# Antibody variants against toxin RelE

The site on toxin RelE poses a mixed chemical problem. Its helices and strands set hydrophobic side chains beside both acidic and basic ones, so an antibody must cover nonpolar surface while accommodating charges of either sign.

Target sequence: MQTIVELPEFIKRASNLLKDGEKASIINYLAFHPQAGDLIQGTGGIRKLRWSAQGKGKSGGVRVIYYYHNGCVPLFLLTVFGKGEKANISKSERNELSKLTELLLKRYGG

Starting antibody Fv: VH: QVQLVQSGAEVKKPGASVKVSCKASGYSILVFGINWVRQAPGQGLEWMGEILLFSSATYYDEKFQGRVTMTRDTSISTAYMELSRLRSDDTAVYYCARTEFEYGSGLAYWGQGTTVTVSS VL: DIQMTQSPSFLSASVGDRVTITCRASQSIGTSLAWYQQKPEKAPKRLIYKASNLASGVPSRFSGSGSGTEFTLTISSLQPEDFATYYCQQDYNTLPTFGQGTKLEIK

This is the structural model for those sequences.
């Protein structure tokens, strides 16, 4: 089972896009399936998980952006996008995410 | 090592717009929000809004809805605040600020401030 | 919006005094409160976050306490560099708000 850490952007975005039950379900799912999301190339381990919000009203589908390295480092929830909100992560954003994953591994990879 | 460096002072006439920049340096900037806070002469701090740099989602205080636009350019790690239809009571120092990594950390890092003077 | 009310608005004190500034929220905010110090023509500096955690580099004479709707900032023994304006801020939701400020002056 994986330790999960929510970053500030994820917390704020999730409060707008997800009900409390949906957030808990995503966190529980990733705790047991940390590699379920698709790797985003050039980021050093950032993944994108598609999540369907069944019976939860307005959220529809969301995409959860997270960092997973291994079971010894916390899984970091970076942000969440609603359907149609952001199609692609640009090259400059991938470069910034690569800097972030290096920092997280250095600080928490102990 | 996190630093926020803002653009220089501005003098504007009523009805004009101003755009203030805030360049962030240091690691891990993409997952943070840039907050904008202003302070009129002799007055307290007034939160204006926040832009989340990864998603570009914005949250504005209702007082500024319709006049403020917050944007960012991730390629140069810079956030912008534009305030339109300026009035004399918009004369203030405008600060950018951001949190630390952990949620609930408050505004740990502040820019030096940008003085905007609106006069006829 | 969550309104934050500080008291007092002005405080006069001497070096060495113990000072307490109070901040009240219009609704419960748990411990989602920060304290800032601001000197003239300078940006604010964070002192306390999550009501009671001392920020890195802040002298131990500063302390914060409280939860829910009532919070205090205490300076145990005033130093000359502590004369400034102090602000509380709630960050409980996506629309943070500041208290009106407390100006601390030398007696």
């Amino acid at each position: 089972m994986q330790t999960i850490v929510e970053l500030p952007e994820f917390i704020k975005r999730a409060s707008n896009l997800l009900k409390d039950g949906e957030k808990a379900s995503i966190i529980n799912y990733l705790a047991f399936h940390p590699q379920a999301g698709d790797l985003i190339q050039g980021t050093g381990g950032i993944r994108k998980l598609r999540w369907s919000a069944q019976g939860k009203g307005k959220s529809g589908g969301v995409r959860v952006i997270y960092y997973y390295h291994n079971g010894c480092v916390p899984l970091f929830l970076l942000t969440v996008f609603g359907k149609g909100e952001k199609a692609n992560i640009s090259k400059s954003e991938r470069n910034e995410l690569s800097k972030l994953t290096e920092l997280l591994l250095k600080r928490y990879g102990g | 090592q996190v630093q926020l460096v803002q653009s220089g002072a501005e003098v504007k006439k009523p009805g004009a717009s101003v755009k203030v920049s805030c360049k962030a340096s240091g690691y891990s900037i993409l997952v943070f929000g840039i907050n904008w806070v202003r302070q009129a002469p002799g007055q307290g701090l007034e939160w204006m809004g926040e832009i989340l740099l990864f998603s570009s989602a914005t949250y504005y205080d209702e007082k500024f809805q319709g006049r403020v636009t917050m944007t960012r350019d991730t390629s140069i790690s810079t956030a912008y605040m534009e305030l339109s239809r300026l009035r004399s009571d918009d004369t203030a120092v405008y600060y950018c600020a951001r949190t630390e990594f952990e949620y609930g950390s408050g505004l740990a890092y502040w820019g030096q401030g940008t003085t905007v003077t609106v006069s006829s | 919006d969550i309104q934050m009310t500080q008291s007092p608005s002005f405080l006069s004190a001497s070096v060495g005094d113990r000072v307490t500034i109070t901040c009240r929220a219009s609704q419960s905010i748990g411990t989602s409160l920060a304290w800032y110090q601001q000197k003239p023509e300078k940006a604010p500096k964070r002192l306390i976050y999550k009501a009671s955690n001392l920020a890195s580099g802040v002298p131990s004479r500063f302390s914060g306490s409280g939860s829910g709707t009532e919070f205090t900032l205490t300076i145990s023994s005033l130093q000359p560099e502590d004369f400034a304006t102090y602000y509380c801020q709630q960050d409980y939701n996506t629309l943070p708000t500041f208290g009106q400020g407390t100006k601390l002056e030398i007696k």

Numbering is sequential along each chain. Binding has not been measured, and all structures and outcomes are computed predictions. Each design is compared with its parent, the best design so far.

## 1. Ser55 to Arg and Tyr103 to Ile

Heavy-chain Ser55 (CDR-H2) hydrogen-bonds to RelE Glu9 and touches Phe81, while heavy-chain Tyr103 (CDR-H3) lies against RelE Ile11. With Arg and Ile swapped in, predicted binding ends up much like the parent's.

Ile keeps the Ile11 contact. The pose shifts, and Arg forms salt bridges with RelE Glu85 and Glu93 and hydrogen bonds to the target backbone, perhaps offsetting the lost serine bonds.

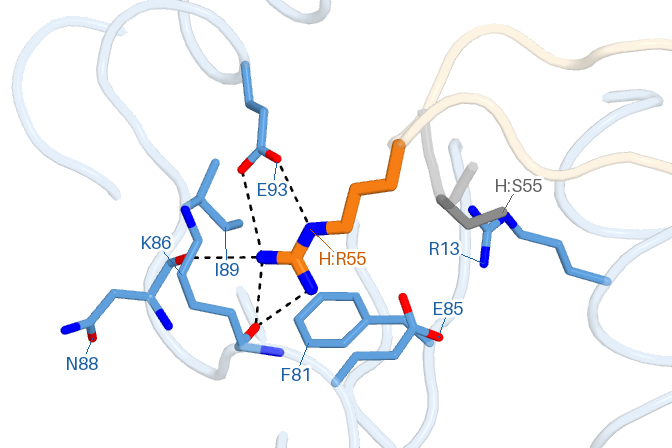
Heavy-chain Ser55 to Arg near RelE Glu85, Lys86 and Glu93, with the old side chain gray, the new orange and target residues blue. Throughout, dashed lines are the polar contacts of just the one model drawn; the description keeps to bonds found in a majority of the models.

## 2. Ile29 to Arg

Heavy-chain Ile29 (CDR-H1) only grazes RelE Glu96. The predicted effect of Arg is roughly neutral. It forms a salt bridge with Glu96, whose benefit may be cancelled by the cost of shedding water.

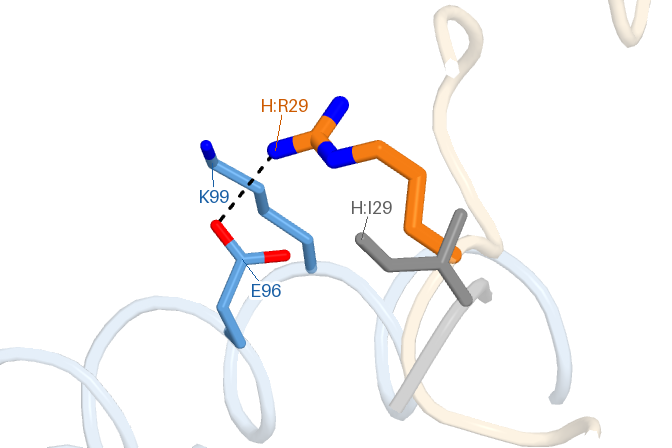
Heavy-chain Ile29 to Arg near RelE Glu96 and Lys99.

## 3. Val31 to Trp and Phe54 to His

Heavy-chain Val31 (CDR-H1) contacts RelE Leu7, Leu78 and Leu100. Heavy-chain Phe54 (CDR-H2) sits among RelE Ile65, Thr79, Phe81, Ile89 and Leu97. With Trp and His, predicted affinity drops sharply.

No reliable pose emerges. Trp may be too bulky or His too polar, but their effects cannot be separated.

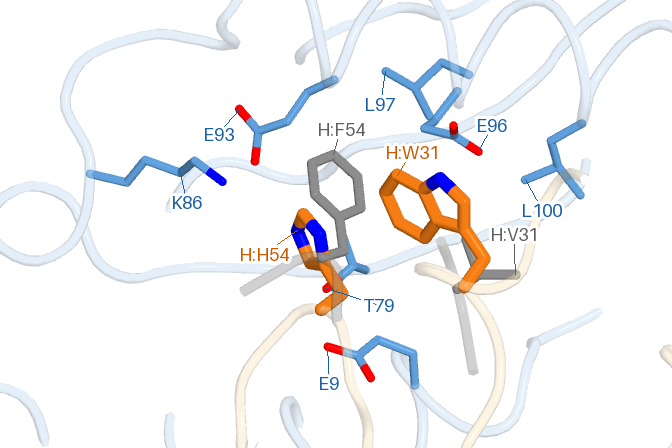
Heavy-chain Val31 to Trp and Phe54 to His near RelE Thr79, Leu97 and Leu100.

## 4. Leu52 to Thr and Tyr59 to Phe

In CDR-H2, heavy-chain Leu52 rests against RelE Glu9, Lys12 and Arg13, and heavy-chain Tyr59 hydrogen-bonds to RelE Asn16. Thr and Phe together are expected to weaken binding.

Thr hydrogen-bonds to Glu9 but loses Lys12 and Arg13, while Phe meets Lys12 and lacks the hydroxyl for Asn16. Either loss could be responsible.

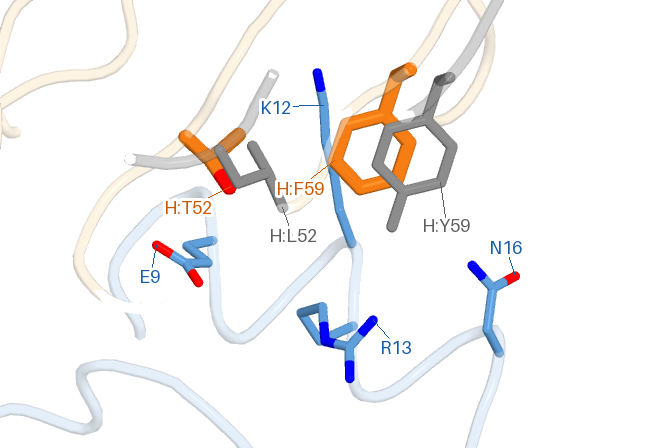
Heavy-chain Leu52 to Thr and Tyr59 to Phe near RelE Glu9, Lys12, Arg13 and Asn16.

## 5. Leu53 to His and Tyr59 to Asp

Heavy-chain Leu53 brushes RelE Glu9, and heavy-chain Tyr59 bonds to RelE Asn16. Swapping in His and Asp gives a much weaker predicted binder. The complex is too uncertain for contacts to explain why.

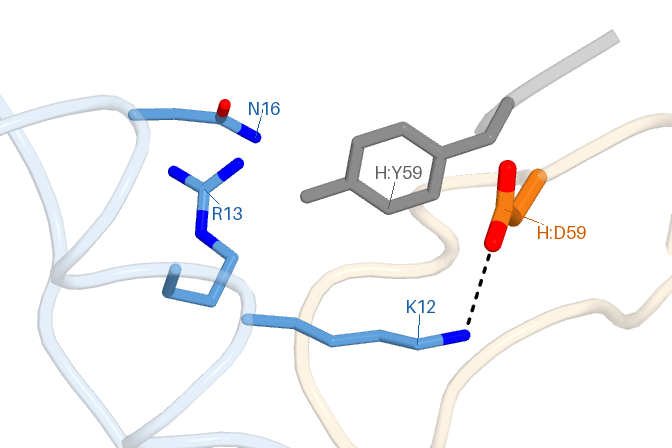
Heavy-chain Tyr59 to Asp near RelE Lys12, Arg13 and Asn16.

## 6. Leu52 to Asp

Heavy-chain Leu52, which spans RelE Glu9, Lys12 and Arg13, is edited alone. The prediction for Asp is unfavorable, with no dependable pose. Leucine probably covers the aliphatic stems of these charged residues, whereas a short carboxylate may repel Glu9.

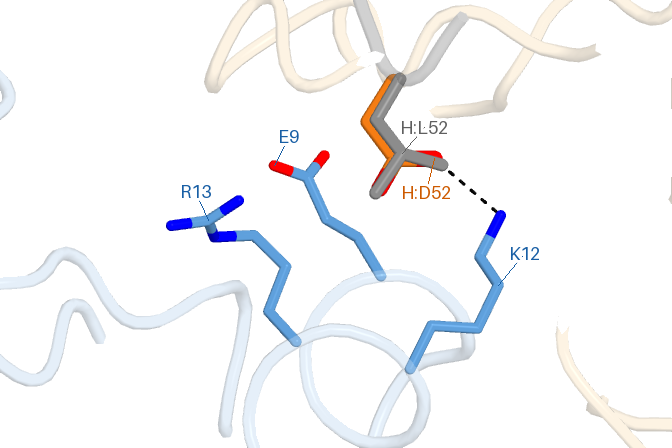
Heavy-chain Leu52 to Asp near RelE Glu9, Lys12 and Arg13.

## 7. Phe54 to Tyr and Thr99 to Ser

Heavy-chain Phe54 occupies the largely nonpolar pocket around RelE Phe81, and heavy-chain Thr99 (CDR-H3) scarcely reaches RelE Pro8. With Tyr and Ser, modelled affinity falls steeply.

The binding geometry is unresolved. Burial of the tyrosine hydroxyl is a plausible cause, although Ser may contribute.

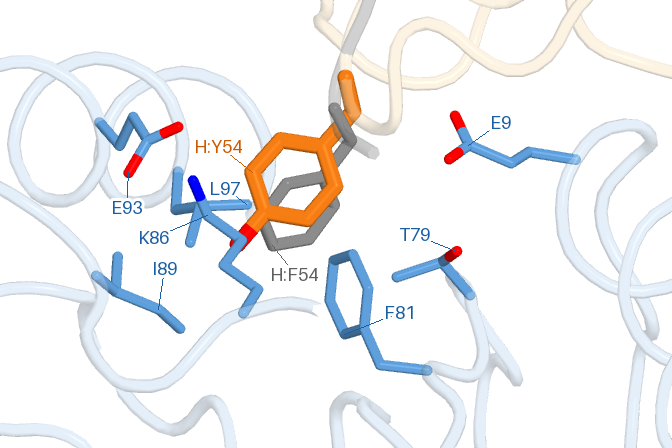
Heavy-chain Phe54 to Tyr near RelE Thr79, Phe81, Ile89 and Leu97.

## 8. Leu52 to Lys and Ser55 to His

Heavy-chain Leu52 and Ser55 both engage RelE Glu9, by packing and hydrogen bonding respectively. Lys and His are expected to weaken binding greatly.

The antibody cannot be placed reliably. Lys may be repelled by RelE Lys12 and Arg13, and His may disrupt the Glu9 bonds.

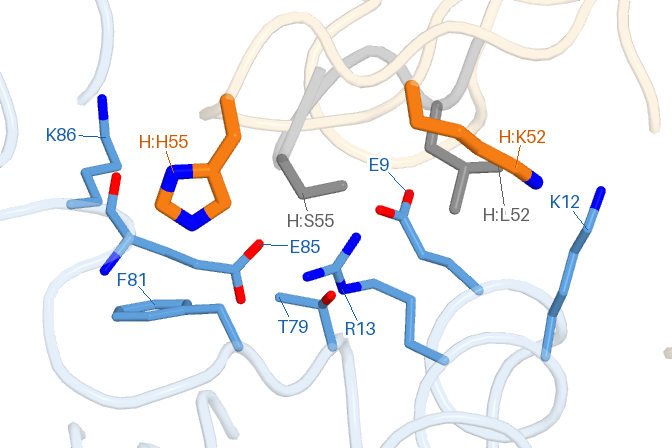
Heavy-chain Leu52 to Lys and Ser55 to His near RelE Glu9, Lys12, Arg13 and Phe81.

## 9. Ser28 to Pro and Ala57 to Glu

Heavy-chain Ser28 (CDR-H1) skims RelE Leu100 and Leu103, and heavy-chain Ala57 (CDR-H2) touches RelE Arg13. Swapping in Pro and Glu yields a stronger predicted binder, which becomes the parent.

Pro nestles against RelE Lys99, Leu100 and Leu103, and the neighbouring heavy-chain Ile29 backbone bonds to RelE Glu96. The new Glu forms a salt bridge with RelE Arg13 and a hydrogen bond to Asn16. Added packing and charge pairing may both help.

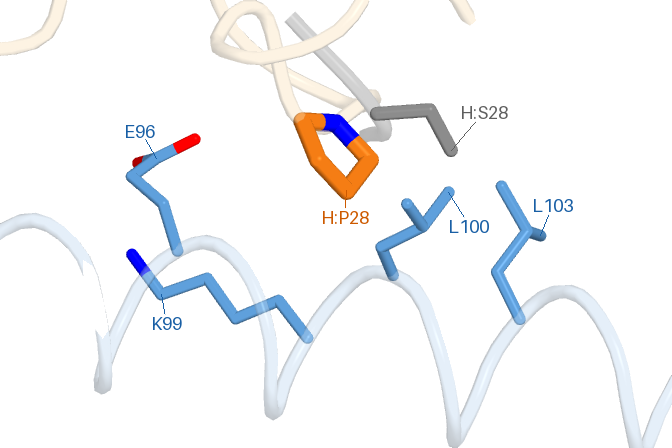
Heavy-chain Ser28 to Pro near RelE Lys99, Leu100 and Leu103.

## 10. Ile29 to Thr and Leu30 to Lys

Heavy-chain Ile29 bonds through its backbone to RelE Glu96, and heavy-chain Leu30 lies across RelE Glu93, Glu96 and Leu97. The computed effect of Thr and Lys is strongly unfavorable.

The backbone bond disappears, Lys retains only Glu96, and heavy-chain Pro28 loses some packing. This suggests that CDR-H1 fits the target helix less closely.

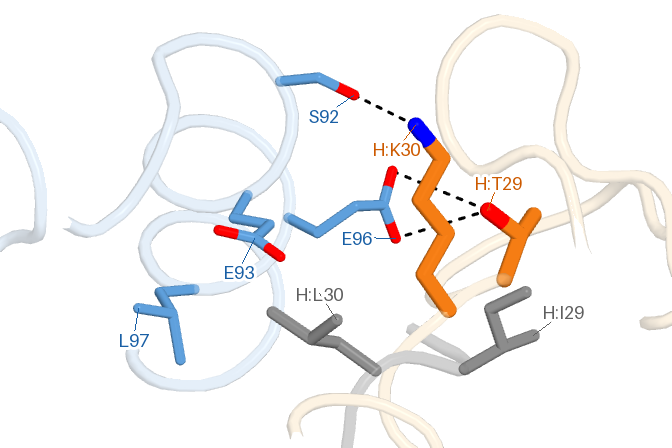
Heavy-chain Ile29 to Thr and Leu30 to Lys near RelE Glu93, Glu96 and Leu97.

## 11. Val31 to Ile and Thr99 to Asp

Heavy-chain Val31 meets RelE Leu7, Leu78 and Leu100, while heavy-chain Thr99 has no persistent target contact. With Ile and Asp, predicted affinity increases, and both edits carry forward.

Ile keeps Leu7 and Leu100, and heavy-chain Phe54 picks up RelE Leu78. Asp lightly touches RelE Pro8 and Lys12, and heavy-chain Tyr103 also reaches that lysine. Fuller packing or attraction to Lys12 could explain the gain.

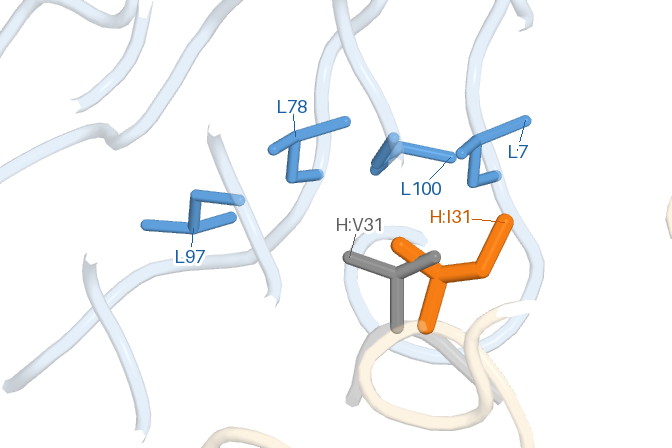
Heavy-chain Val31 to Ile near RelE Leu7, Leu78 and Leu100.

## 12. Ser55 to Phe

Heavy-chain Ser55 hydrogen-bonds to RelE Glu9 and, in this parent, touches Arg13. Phe is expected to weaken binding severely.

The ring meets RelE Arg13, Phe81 and Lys86, but the Glu9 bonds vanish and heavy-chain Phe54 loses RelE Ile65 and Leu78. Unlike Arg in design 1, Phe offers no replacement polar bonds, which may explain the difference.

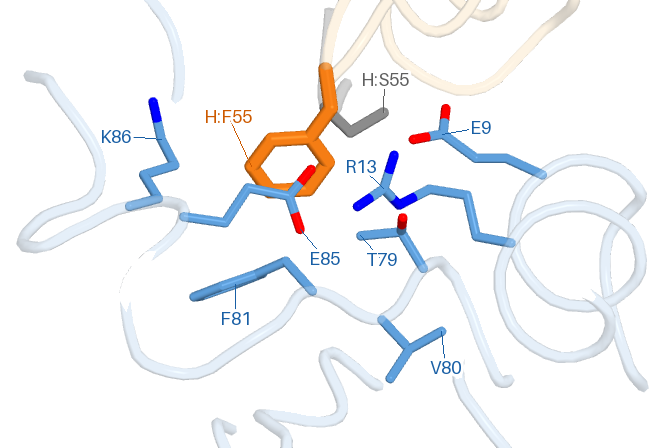
Heavy-chain Ser55 to Phe near RelE Glu9, Arg13, Phe81 and Lys86.

## 13. Leu52 to Asp in the current parent

Heavy-chain Leu52 still covers RelE Glu9, Lys12 and Arg13. With Asp swapped in, predicted binding ends up far weaker. Again no trustworthy pose results, consistent with a need for nonpolar cover here.

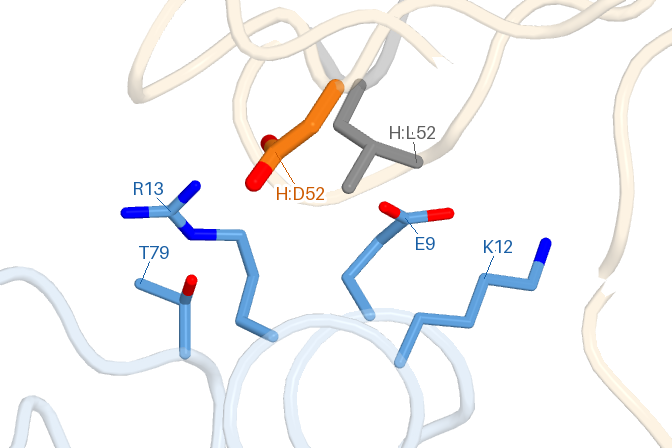
Heavy-chain Leu52 to Asp near RelE Glu9, Lys12, Arg13 and Thr79.

## 14. Leu30 to Lys and Phe101 to Leu

Heavy-chain Leu30 contacts RelE Glu93, Glu96 and Leu97, and heavy-chain Phe101 (CDR-H3) contacts RelE Leu7, Phe76, Leu104 and Tyr108. The prediction for Lys and Leu is highly unfavorable.

Lys again keeps only Glu96, while Leu gives up RelE Leu7 and Phe76 and gains Arg107. Heavy-chain Ile29 and Phe54 lose their backbone bonds to the target. Poorer hydrophobic packing at either edited position may be the cause.

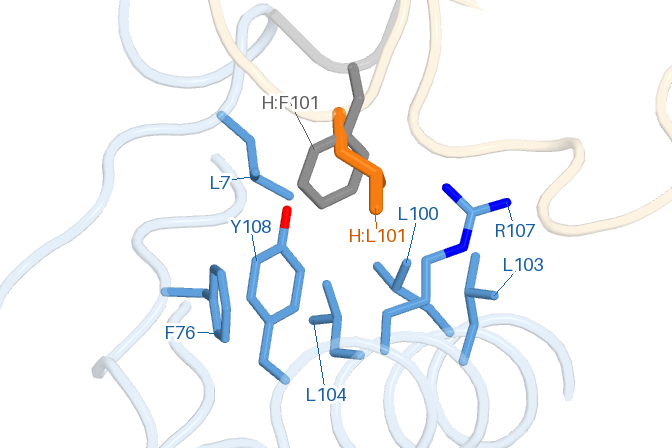
Heavy-chain Phe101 to Leu near RelE Leu7, Phe76, Leu104 and Tyr108.

## 15. Glu100 to Asp

Heavy-chain Glu100 (CDR-H3) makes marginal contact with RelE Pro8. With Asp, computed affinity rises, and this design becomes the parent.

The shorter acid remains just as peripheral. Heavy-chain Ile29 gains packing against RelE Glu96, while heavy-chain Tyr27 and Phe54 lose RelE Leu103 and Leu78, respectively. These contacts do not explain the improvement.

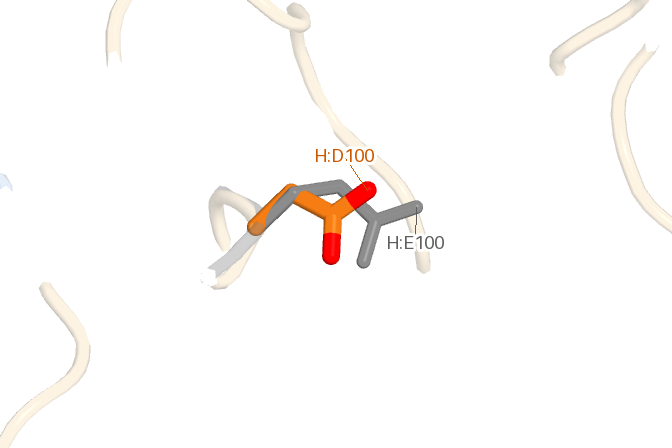
Heavy-chain Glu100 to Asp, with no RelE residue close enough to draw.

## 16. Glu50 to Asp

Heavy-chain Glu50 (CDR-H2) forms a salt bridge with RelE Lys12. Asp is expected to weaken binding substantially.

The bridge survives, heavy-chain Tyr59 gains a bond to RelE Asn16, and heavy-chain Phe54 loses RelE Lys86. The shorter reach may strain the fit, but the contacts do not account for so large an effect.

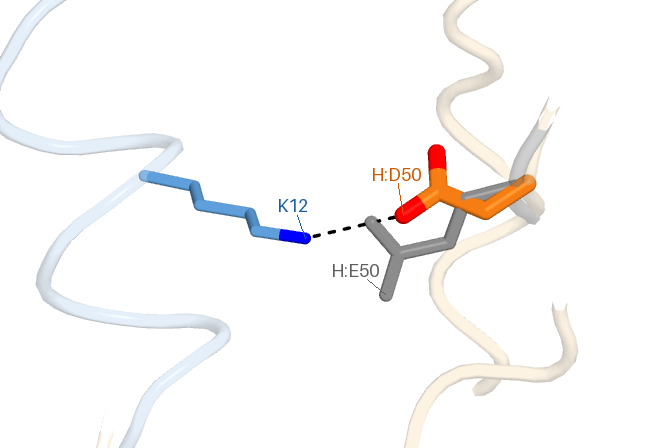
Heavy-chain Glu50 to Asp near RelE Lys12.

## The resulting design and the preferences of the site

Design 15 is the best overall, with far better predicted binding than the start and a confidently modelled interface. Its heavy-chain edits are Ser28 to Pro, Val31 to Ile, Ala57 to Glu, Thr99 to Asp and Glu100 to Asp.

Final antibody Fv: VH: QVQLVQSGAEVKKPGASVKVSCKASGYPILIFGINWVRQAPGQGLEWMGEILLFSSETYYDEKFQGRVTMTRDTSISTAYMELSRLRSDDTAVYYCARDDFEYGSGLAYWGQGTTVTVSS VL: DIQMTQSPSFLSASVGDRVTITCRASQSIGTSLAWYQQKPEKAPKRLIYKASNLASGVPSRFSGSGSGTEFTLTISSLQPEDFATYYCQQDYNTLPTFGQGTKLEIK

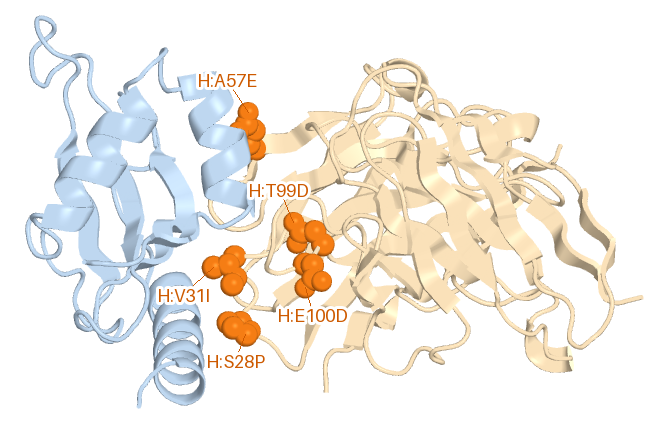
The final complex, with RelE pale blue, the antibody pale orange and side chains that differ from the start as orange spheres.

The predictions favor a hydrophobic centre supplied by the heavy chain. Heavy-chain Phe54 fills the pocket around RelE Phe81, and heavy-chain Phe101 reaches RelE Leu7, Phe76 and Leu104. Heavy-chain Pro28, Leu30 and Ile31 line one target helix, while heavy-chain Leu52 covers charged side chains on another.

Around this centre they favor matched polar groups: heavy-chain Ser55 for RelE Glu9, and heavy-chain Glu50 and Glu57 for RelE Lys12 and Arg13. Heavy-chain Arg72 pairs with RelE Glu93, and light-chain Thr94 touches RelE Lys12, although neither is varied. The preferred acid depends on position, with Glu at heavy-chain 50 and Asp at 100.

Single edits argue against Asp at heavy-chain 50 or 52 and Phe at 55. Less certainly, because the edits are paired, the predictions also disfavor Lys at heavy-chain 30, Trp at 31, polar rings at 54 and a smaller side chain at 101.